The target is the molybdopterin synthase sulfur carrier subunit from Chlorobiaceae.

Target sequence: MSNEHTMDITVQCFASAREILARRSFQMTVAEGTTIGMLEKEIRSMSSQLAELPFMLALNMSYPSRETVVREGDEVAIIPPVSGG

Starting minibinder sequence: SKHLNKEDLKSAEELAELYKKLVKAIKEGKDDEETLEMYAAVKKVLIRLLVKDEKVAEKYMKEFEKDDPEYGKEFKKEYEEEKEEQEKKAQ

Predicted structure:
């Protein structure tokens, strides 16, 4: 029950997300079954500045539903607004 | 036979707005590596969304070509290539 079924994904950062997180990309470990909607919440928790941005997430260069489940080795891109939105 | 639901339509609108702003920025000389990377990513995500709904795609492609003929024609070319690729996978 407390056993971990986790996987690694790569998160790509653009524009203000890159400035806030100070990196072009990073690996993120998430629980098996994590959806895009859950991942968005987790990314927002990394920085108070990110929490306030209405960014969107792309999955493997496609726009997924918020209920899409991510898989091991997936690439996620943080696409921030140009002017807040 | 597929079409975009209302959530996807909102996303397409937001991505189209970002696309046009990035084209404007690049034309104004802000063509650094970061801007070009974001432009390429936004364009690809938007194209992959638009191939799901040809009517919506035609609306935005006309808008993009009116906004900037050169960038709009390139967008249309890439859309056609992606649509053809998706049709091969659906065989």
């Amino acid at each position: 029950m407390s056993n971990e079924h986790t996987m690694d994904i790569t998160v790509q950062c653009f524009a203000s997300a890159r400035e806030i997180l100070a990196r072009r990309s990073f690996q993120m470990t998430v629980a098996e079954g994590t959806t895009i909607g859950m991942l968005e919440k987790e990314i927002r928790s990394m920085s108070s500045q990110l929490a306030e941005l209405p960014f969107m997430l792309a999955l493997n260069m496609s726009y997924p539903s918020r209920e899409t489940v991510v898989r091991e080795g997936d690439e996620v891109a943080i696409i921030p607004p140009v002017s807040g939105g | 036979s597929k079409h975009l639901n209302k959530e996807d339509l909102k996303s397409a609108e937001e991505l189209a707005e970002l696309y046009k702003k990035l084209v404007k920025a690049i034309k104004e000389g802000k063509d650094d590596e970061e801007t070009l990377e974001m432009y390429a990513a936004v364009k690809k995500v938007l194209i992959r969304l638009l191939v799901k709904d040809e009517k919506v795609a035609e609306k935005y492609m006309k808008e993009f070509e009116k906004d900037d003929p050169e960038y709009g024609k390139e967008f249309k070319k890439e859309y056609e290539e992606e649509k053809e690729e998706q049709e091969k996978k659906a065989q």

All structures and binding effects described here were predicted by computation, and none was measured.

## Step 1: Position 34

With aspartate in place of Glu34, the binder was predicted to bind more tightly. The starting design could not be placed reliably on the target, whereas Asp34, on the binder's second helix, formed a salt bridge with target Arg18. The shorter side chain may have positioned its charge better. This variant became the reference, the basis for further mutation and comparison.

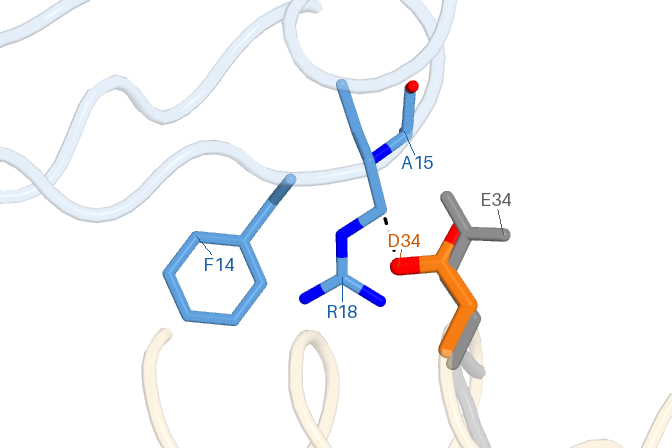
Aspartate in place of Glu34 near target Phe14, Ala15 and Arg18, with the old side chain gray, the new one orange and target residues blue. Dashes in these pictures mark polar contacts in a single prediction; the text goes by what most predictions agree on, which may be fewer bonds.

## Step 2: Positions 18, 45 and 49

Methionine in place of Leu18, tryptophan in place of Val45 and isoleucine in place of Leu49 made predicted binding far weaker, leaving no reliable pose. Leu18 had met target Val82, Leu49 target Tyr63, and Val45 target Ala58, Met61 and Tyr63. The bulky tryptophan may have crowded that patch, although it was not tested alone.

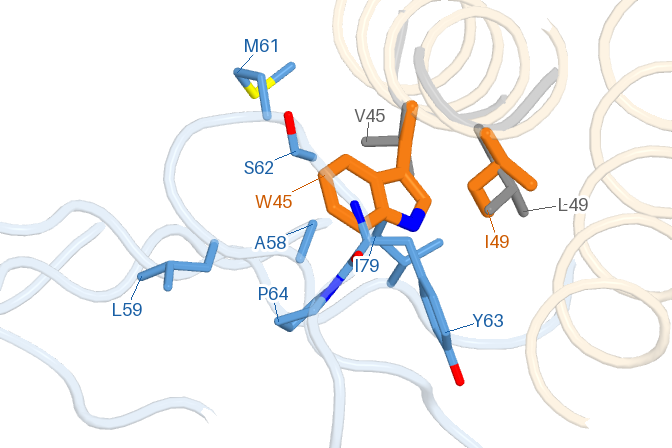
Tryptophan in place of Val45 and isoleucine in place of Leu49, overlaid on the reference pose near target Ala58, Met61 and Tyr63.

## Step 3: Position 38

Glutamine in place of Met38 left predicted binding about the same and was not kept. Methionine had rested against target Phe14, Ala15 and Pro80; glutamine retained only Phe14. A new contact between binder Arg48 and target Met61 may have compensated.

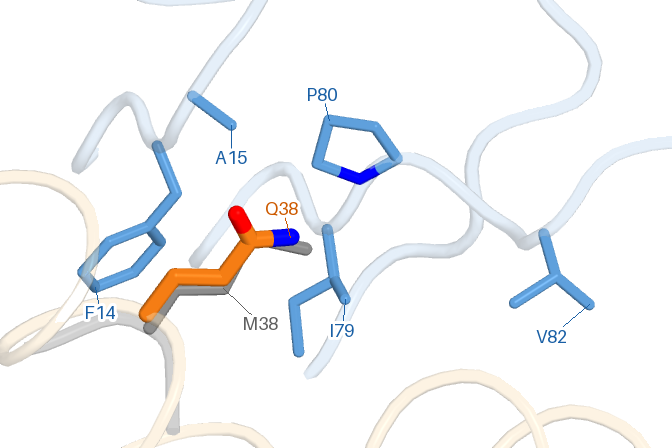
Glutamine in place of Met38 near target Phe14, Ala15 and Pro80.

## Step 4: Positions 34, 37 and 49

Glutamine in place of Asp34, tyrosine in place of Glu37 and histidine in place of Leu49 were together computed to be strongly unfavorable, and no dependable complex emerged. Asp34 had paired with target Arg18, and Glu37 with both Arg18 and Arg24. Removing both charges was a plausible cause, though the more polar histidine may also have suited target Tyr63 less than leucine did.

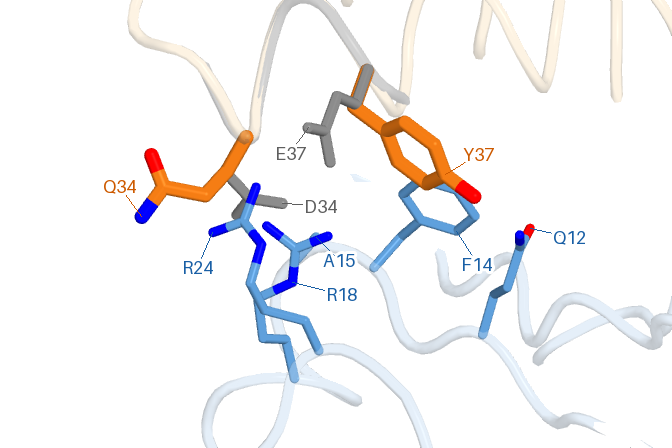
Tyrosine in place of Glu37 and glutamine in place of Asp34, overlaid on the reference pose near target Arg18 and Arg24.

## Step 5: Position 8

Predicted binding was far stronger with glutamate in place of Asp8, giving a new reference. Aspartate, on the binder's first helix, had only grazed target Tyr63, while glutamate lay against it. The extra methylene probably supplied the reach, though this contact alone hardly explained so large a gain.

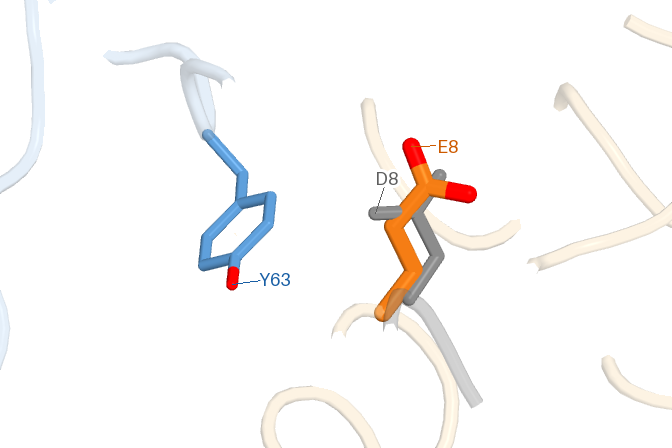
Glutamate in place of Asp8 beside target Tyr63.

## Step 6: Position 11

Alanine in place of Ser11 was computed to be favorable and was carried forward. It gave up serine's hydrogen bond to target Tyr63 but stayed against that residue. Binder Leu22 and Met38 also gained contact with target Val82, and binder Val45 with target Ser62. Burying a hydroxyl means stripping away its water, a cost the hydrogen bond may not have repaid.

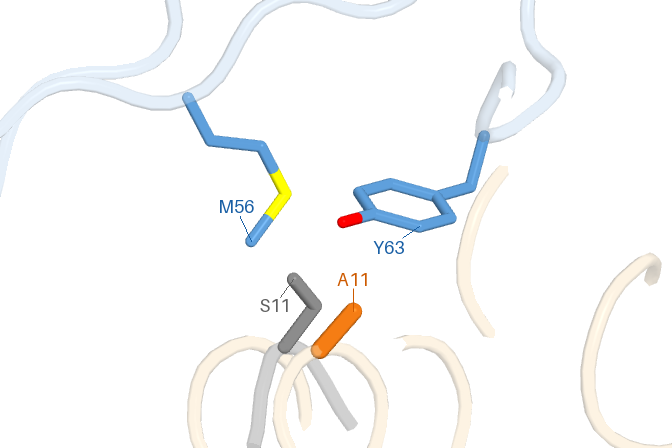
Alanine in place of Ser11 near target Met56 and Tyr63.

## Step 7: Positions 7, 21 and 45

A variant with isoleucine in place of Glu7, methionine in place of Lys21 and leucine in place of Val45 was predicted to bind far more weakly. Position 7 remained peripheral, Met21 lacked lysine's hydrogen bond to the target Val82 backbone, and Leu45 traded target Tyr63 for Ala58 and Ile79. Binder Glu8, Leu22 and Glu33 also lost contacts, suggesting a wider shift that could not be traced to one mutation.

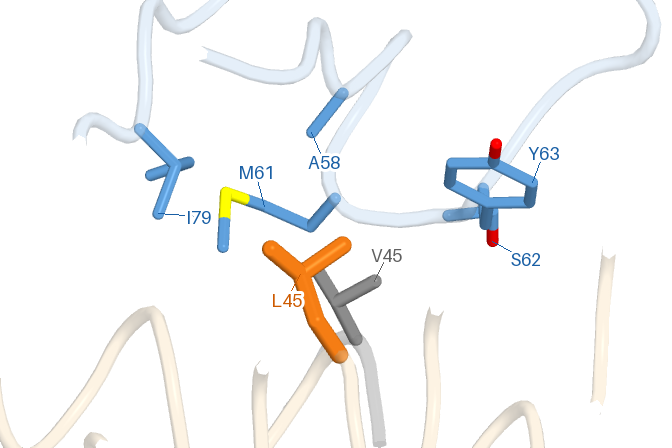
Leucine in place of Val45 near target Ala58, Met61, Tyr63 and Ile79.

## Step 8: Position 14

Methionine in place of Glu14 was computed to be roughly neutral, so the reference stood. Glutamate had merely brushed target Met56, whereas methionine lay against Met56, Pro80 and Pro81. Losses elsewhere, including the salt bridge from binder Glu33 to target Arg24, may have cancelled the benefit.

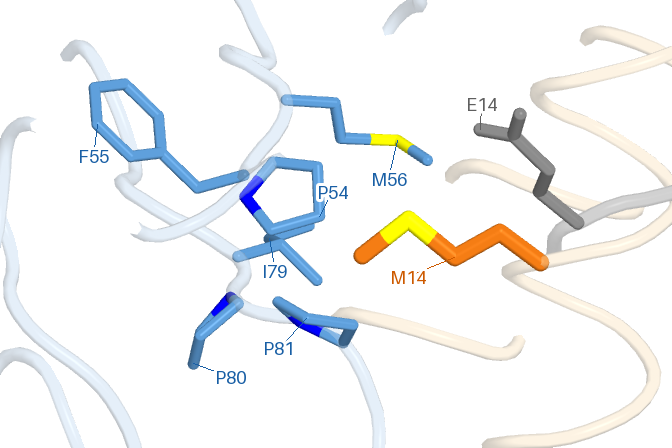
Methionine in place of Glu14 near target Met56, Pro80 and Pro81.

## Step 9: Positions 7, 38 and 45

With aspartate in place of Glu7, tyrosine in place of Met38 and lysine in place of Val45, predicted binding was far weaker and the pose became uncertain. Glu7 had been marginal, but Met38 had contacted target Phe14, Pro80 and Val82, and Val45 target Met61, Ser62 and Tyr63. Burying lysine's charge in valine's site was one possible cause.

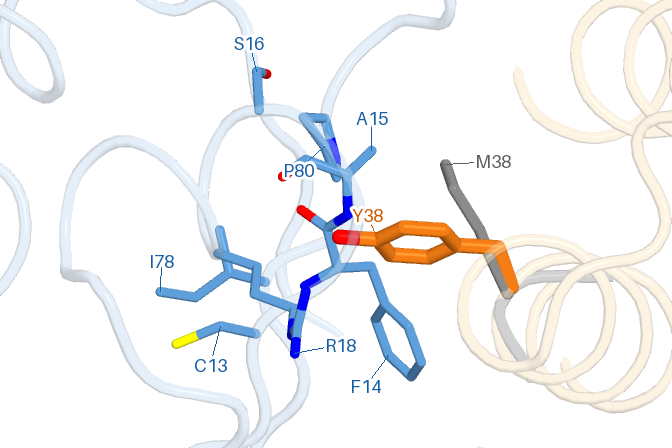
Tyrosine in place of Met38, overlaid on the reference pose near target Phe14, Ala15 and Pro80.

## Step 10: Positions 18, 38 and 41

Lysine in place of Leu18, tyrosine in place of Met38 and leucine in place of Ala41 made predicted binding stronger, and all three entered the reference. Lys18 kept target Val82 and exchanged Pro81 for Ile79. Tyr38 left target Val82 but covered Phe14, Ala15, Ile79 and Pro80, hydrogen bonding to the Pro80 backbone. Leu41 added target Ala77 and Ile79 to alanine's contacts with Phe14 and Met61.

Fuller burial of the nonpolar surface around Ile79 may have outweighed the loss of binder Lys21's hydrogen bond and Glu33's salt bridge. No single mutation could be credited, but the return of Tyr38 suggested that it had not by itself caused the decline in step 9.

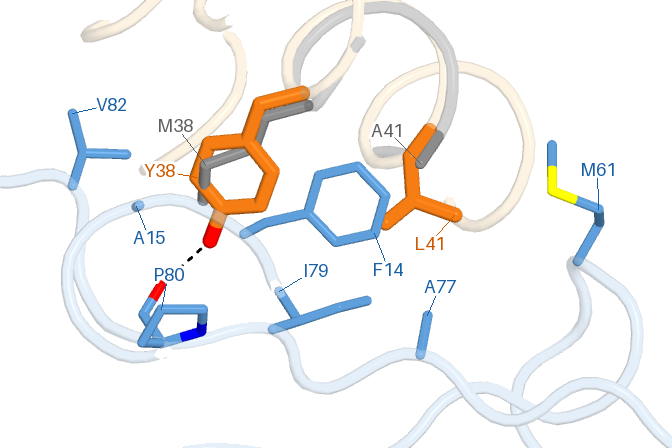
Tyrosine in place of Met38 and leucine in place of Ala41 near target Phe14, Met61, Ile79 and Pro80.

## Step 11: Positions 14, 15 and 34

The combination of phenylalanine in place of Glu14, tyrosine in place of Leu15 and asparagine in place of Asp34 was computed to be unfavorable. The phenylalanine reached beyond target Met56 to Pro54, Phe55 and Ile79, while the tyrosine kept Ile79 but lost Met56. Asn34 offered a hydrogen bond to target Arg18 where aspartate had made salt bridges with Arg18 and Arg24. The missing charge may have outweighed the added aromatic contact.

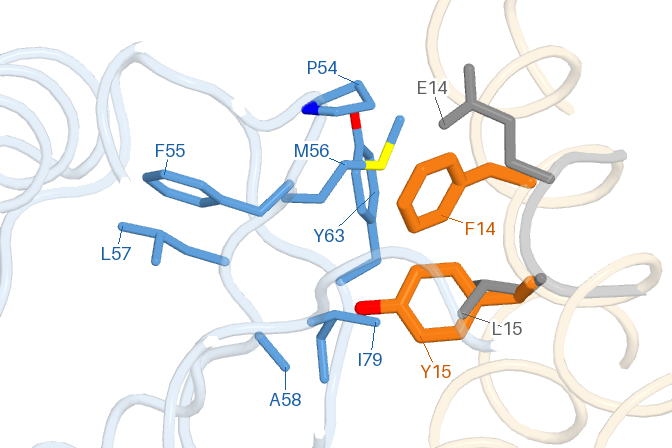
Tyrosine in place of Leu15 and phenylalanine in place of Glu14 near target Phe55, Met56 and Ile79.

## Step 12: Position 38

Predicted binding hardly changed with phenylalanine in place of Tyr38, and tyrosine stayed. The ring still met target Phe14, Ala15, Ile79 and Pro80 without the hydrogen bond to the Pro80 backbone, implying that the hydroxyl contributed little.

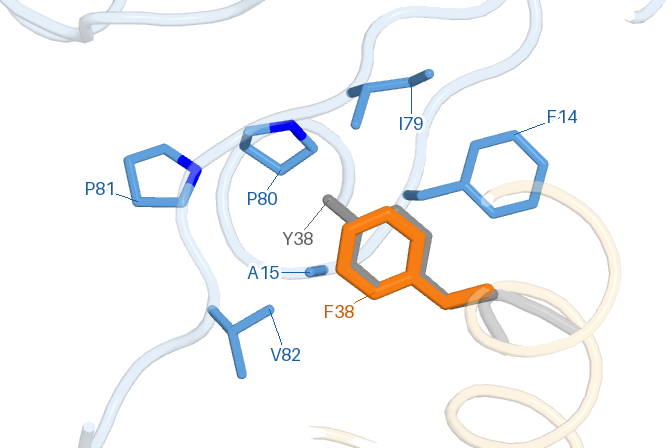
Phenylalanine in place of Tyr38 near target Phe14, Ile79 and Pro80.

## Step 13: Positions 34, 44 and 49

Given glutamate in place of Asp34, glycine in place of Lys44 and phenylalanine in place of Leu49, the binder was predicted to bind far more weakly. Glu34 kept the salt bridge to target Arg18 and hydrogen bonded to the Ala15 backbone, but lost Arg24. Gly44 scarcely reached target Met61, which lysine had lain against, and may have destabilized the helix. Phe49 preserved contact with target Tyr63, but binder Glu8 lost it. These effects could not be separated.

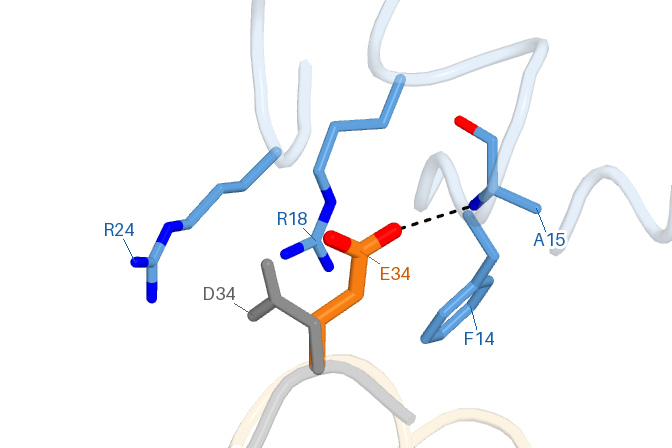
Glutamate in place of Asp34 near target Ala15, Arg18 and Arg24.

## Step 14: Positions 7, 11 and 38

Valine in place of Glu7, phenylalanine in place of Ala11 and phenylalanine in place of Tyr38 left predicted binding essentially unchanged and were not adopted. Val7 stayed at the fringe of target Tyr63, Phe11 touched target Met56 as well as Tyr63, and Phe38 behaved as in step 12. Position 11 apparently had room for a ring, although binder Val45 lost contact with Tyr63.

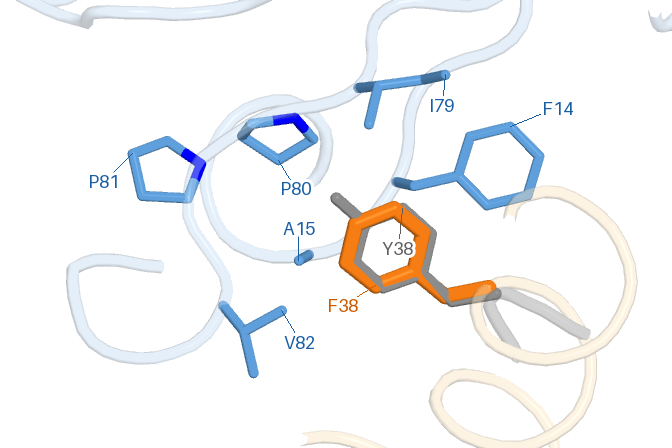
Phenylalanine in place of Tyr38 beside target Phe14, Ala15 and Pro80.

## Step 15: Position 45

Asparagine in place of Val45 was computed to be strongly unfavorable. Valine had nestled among target Ala58, Met61, Ser62 and Tyr63. Asparagine hydrogen bonded to Tyr63 but lost Ala58 and Ser62, and binder Glu8 parted from Tyr63. The new bond probably could not pay for burying an amide in a largely nonpolar site.

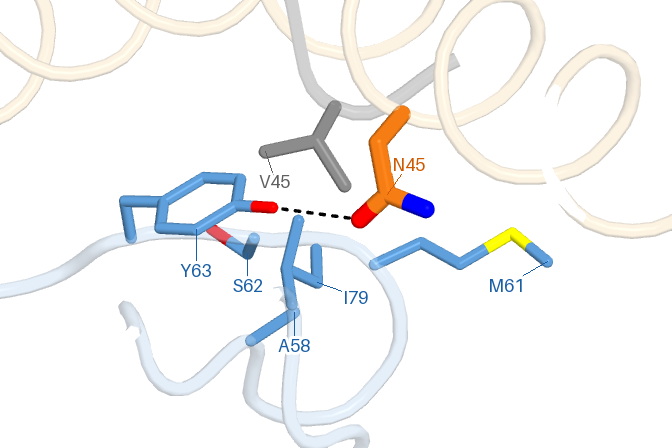
Asparagine in place of Val45 near target Ala58, Met61, Ser62 and Tyr63.

## Step 16: Position 18

With arginine in place of Lys18, predicted binding was about the same, and lysine was retained. Arginine kept target Val82, exchanged Ile79 for Pro80 and hydrogen bonded to the backbones of Pro54 and Pro80, while binder Glu14 lost target Met56. The new bonds may simply have replaced bonds to water.

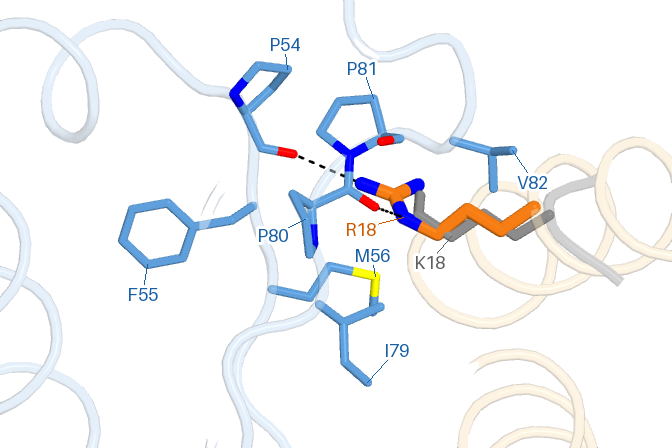
Arginine in place of Lys18 near target Pro54, Pro80 and Val82.

## The final design

The best design was the reference from step 10, predicted to bind far more tightly than the start through a confidently modelled interface. It carried Glu8, Ala11, Lys18, Asp34, Tyr38 and Leu41.

Final sequence: SKHLNKEELKAAEELAEKYKKLVKAIKEGKDDEDTLEYYALVKKVLIRLLVKDEKVAEKYMKEFEKDDPEYGKEFKKEYEEEKEEQEKKAQ

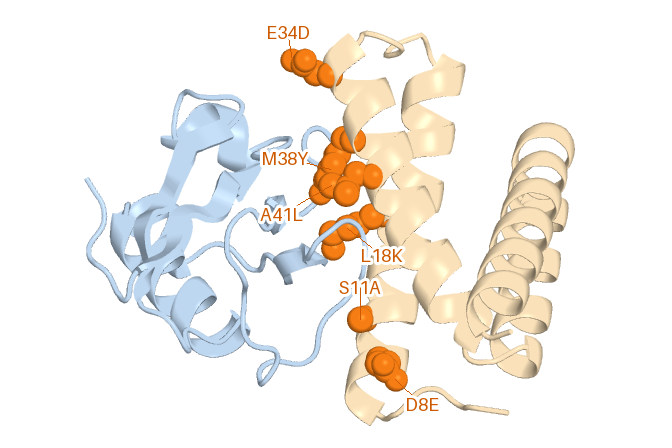
The final complex, with the target pale blue, the binder pale orange and side chains that differ from the start as orange spheres.

The predictions favored a nonpolar center on the binder's second helix: an aromatic ring at 38 and leucine at 41 over target Phe14 and Ile79, and compact valine at 45 against target Met61 and Tyr63. Beside it, they favored acidic Asp34 and Glu37 facing target Arg18 and Arg24. Target Tyr63 was best served by the reach of Glu8, a nonpolar residue at 11 and the retained Leu49, while lysine or arginine at 18 suited target Val82.

The changes to avoid were a polar residue at 45 and, less certainly because they came in combinations, extra bulk there, loss of the acidic pair or glycine at 44. Extra hydrogen bonds at 18 or 38, and more nonpolar contact at 14, brought no clear predicted gain.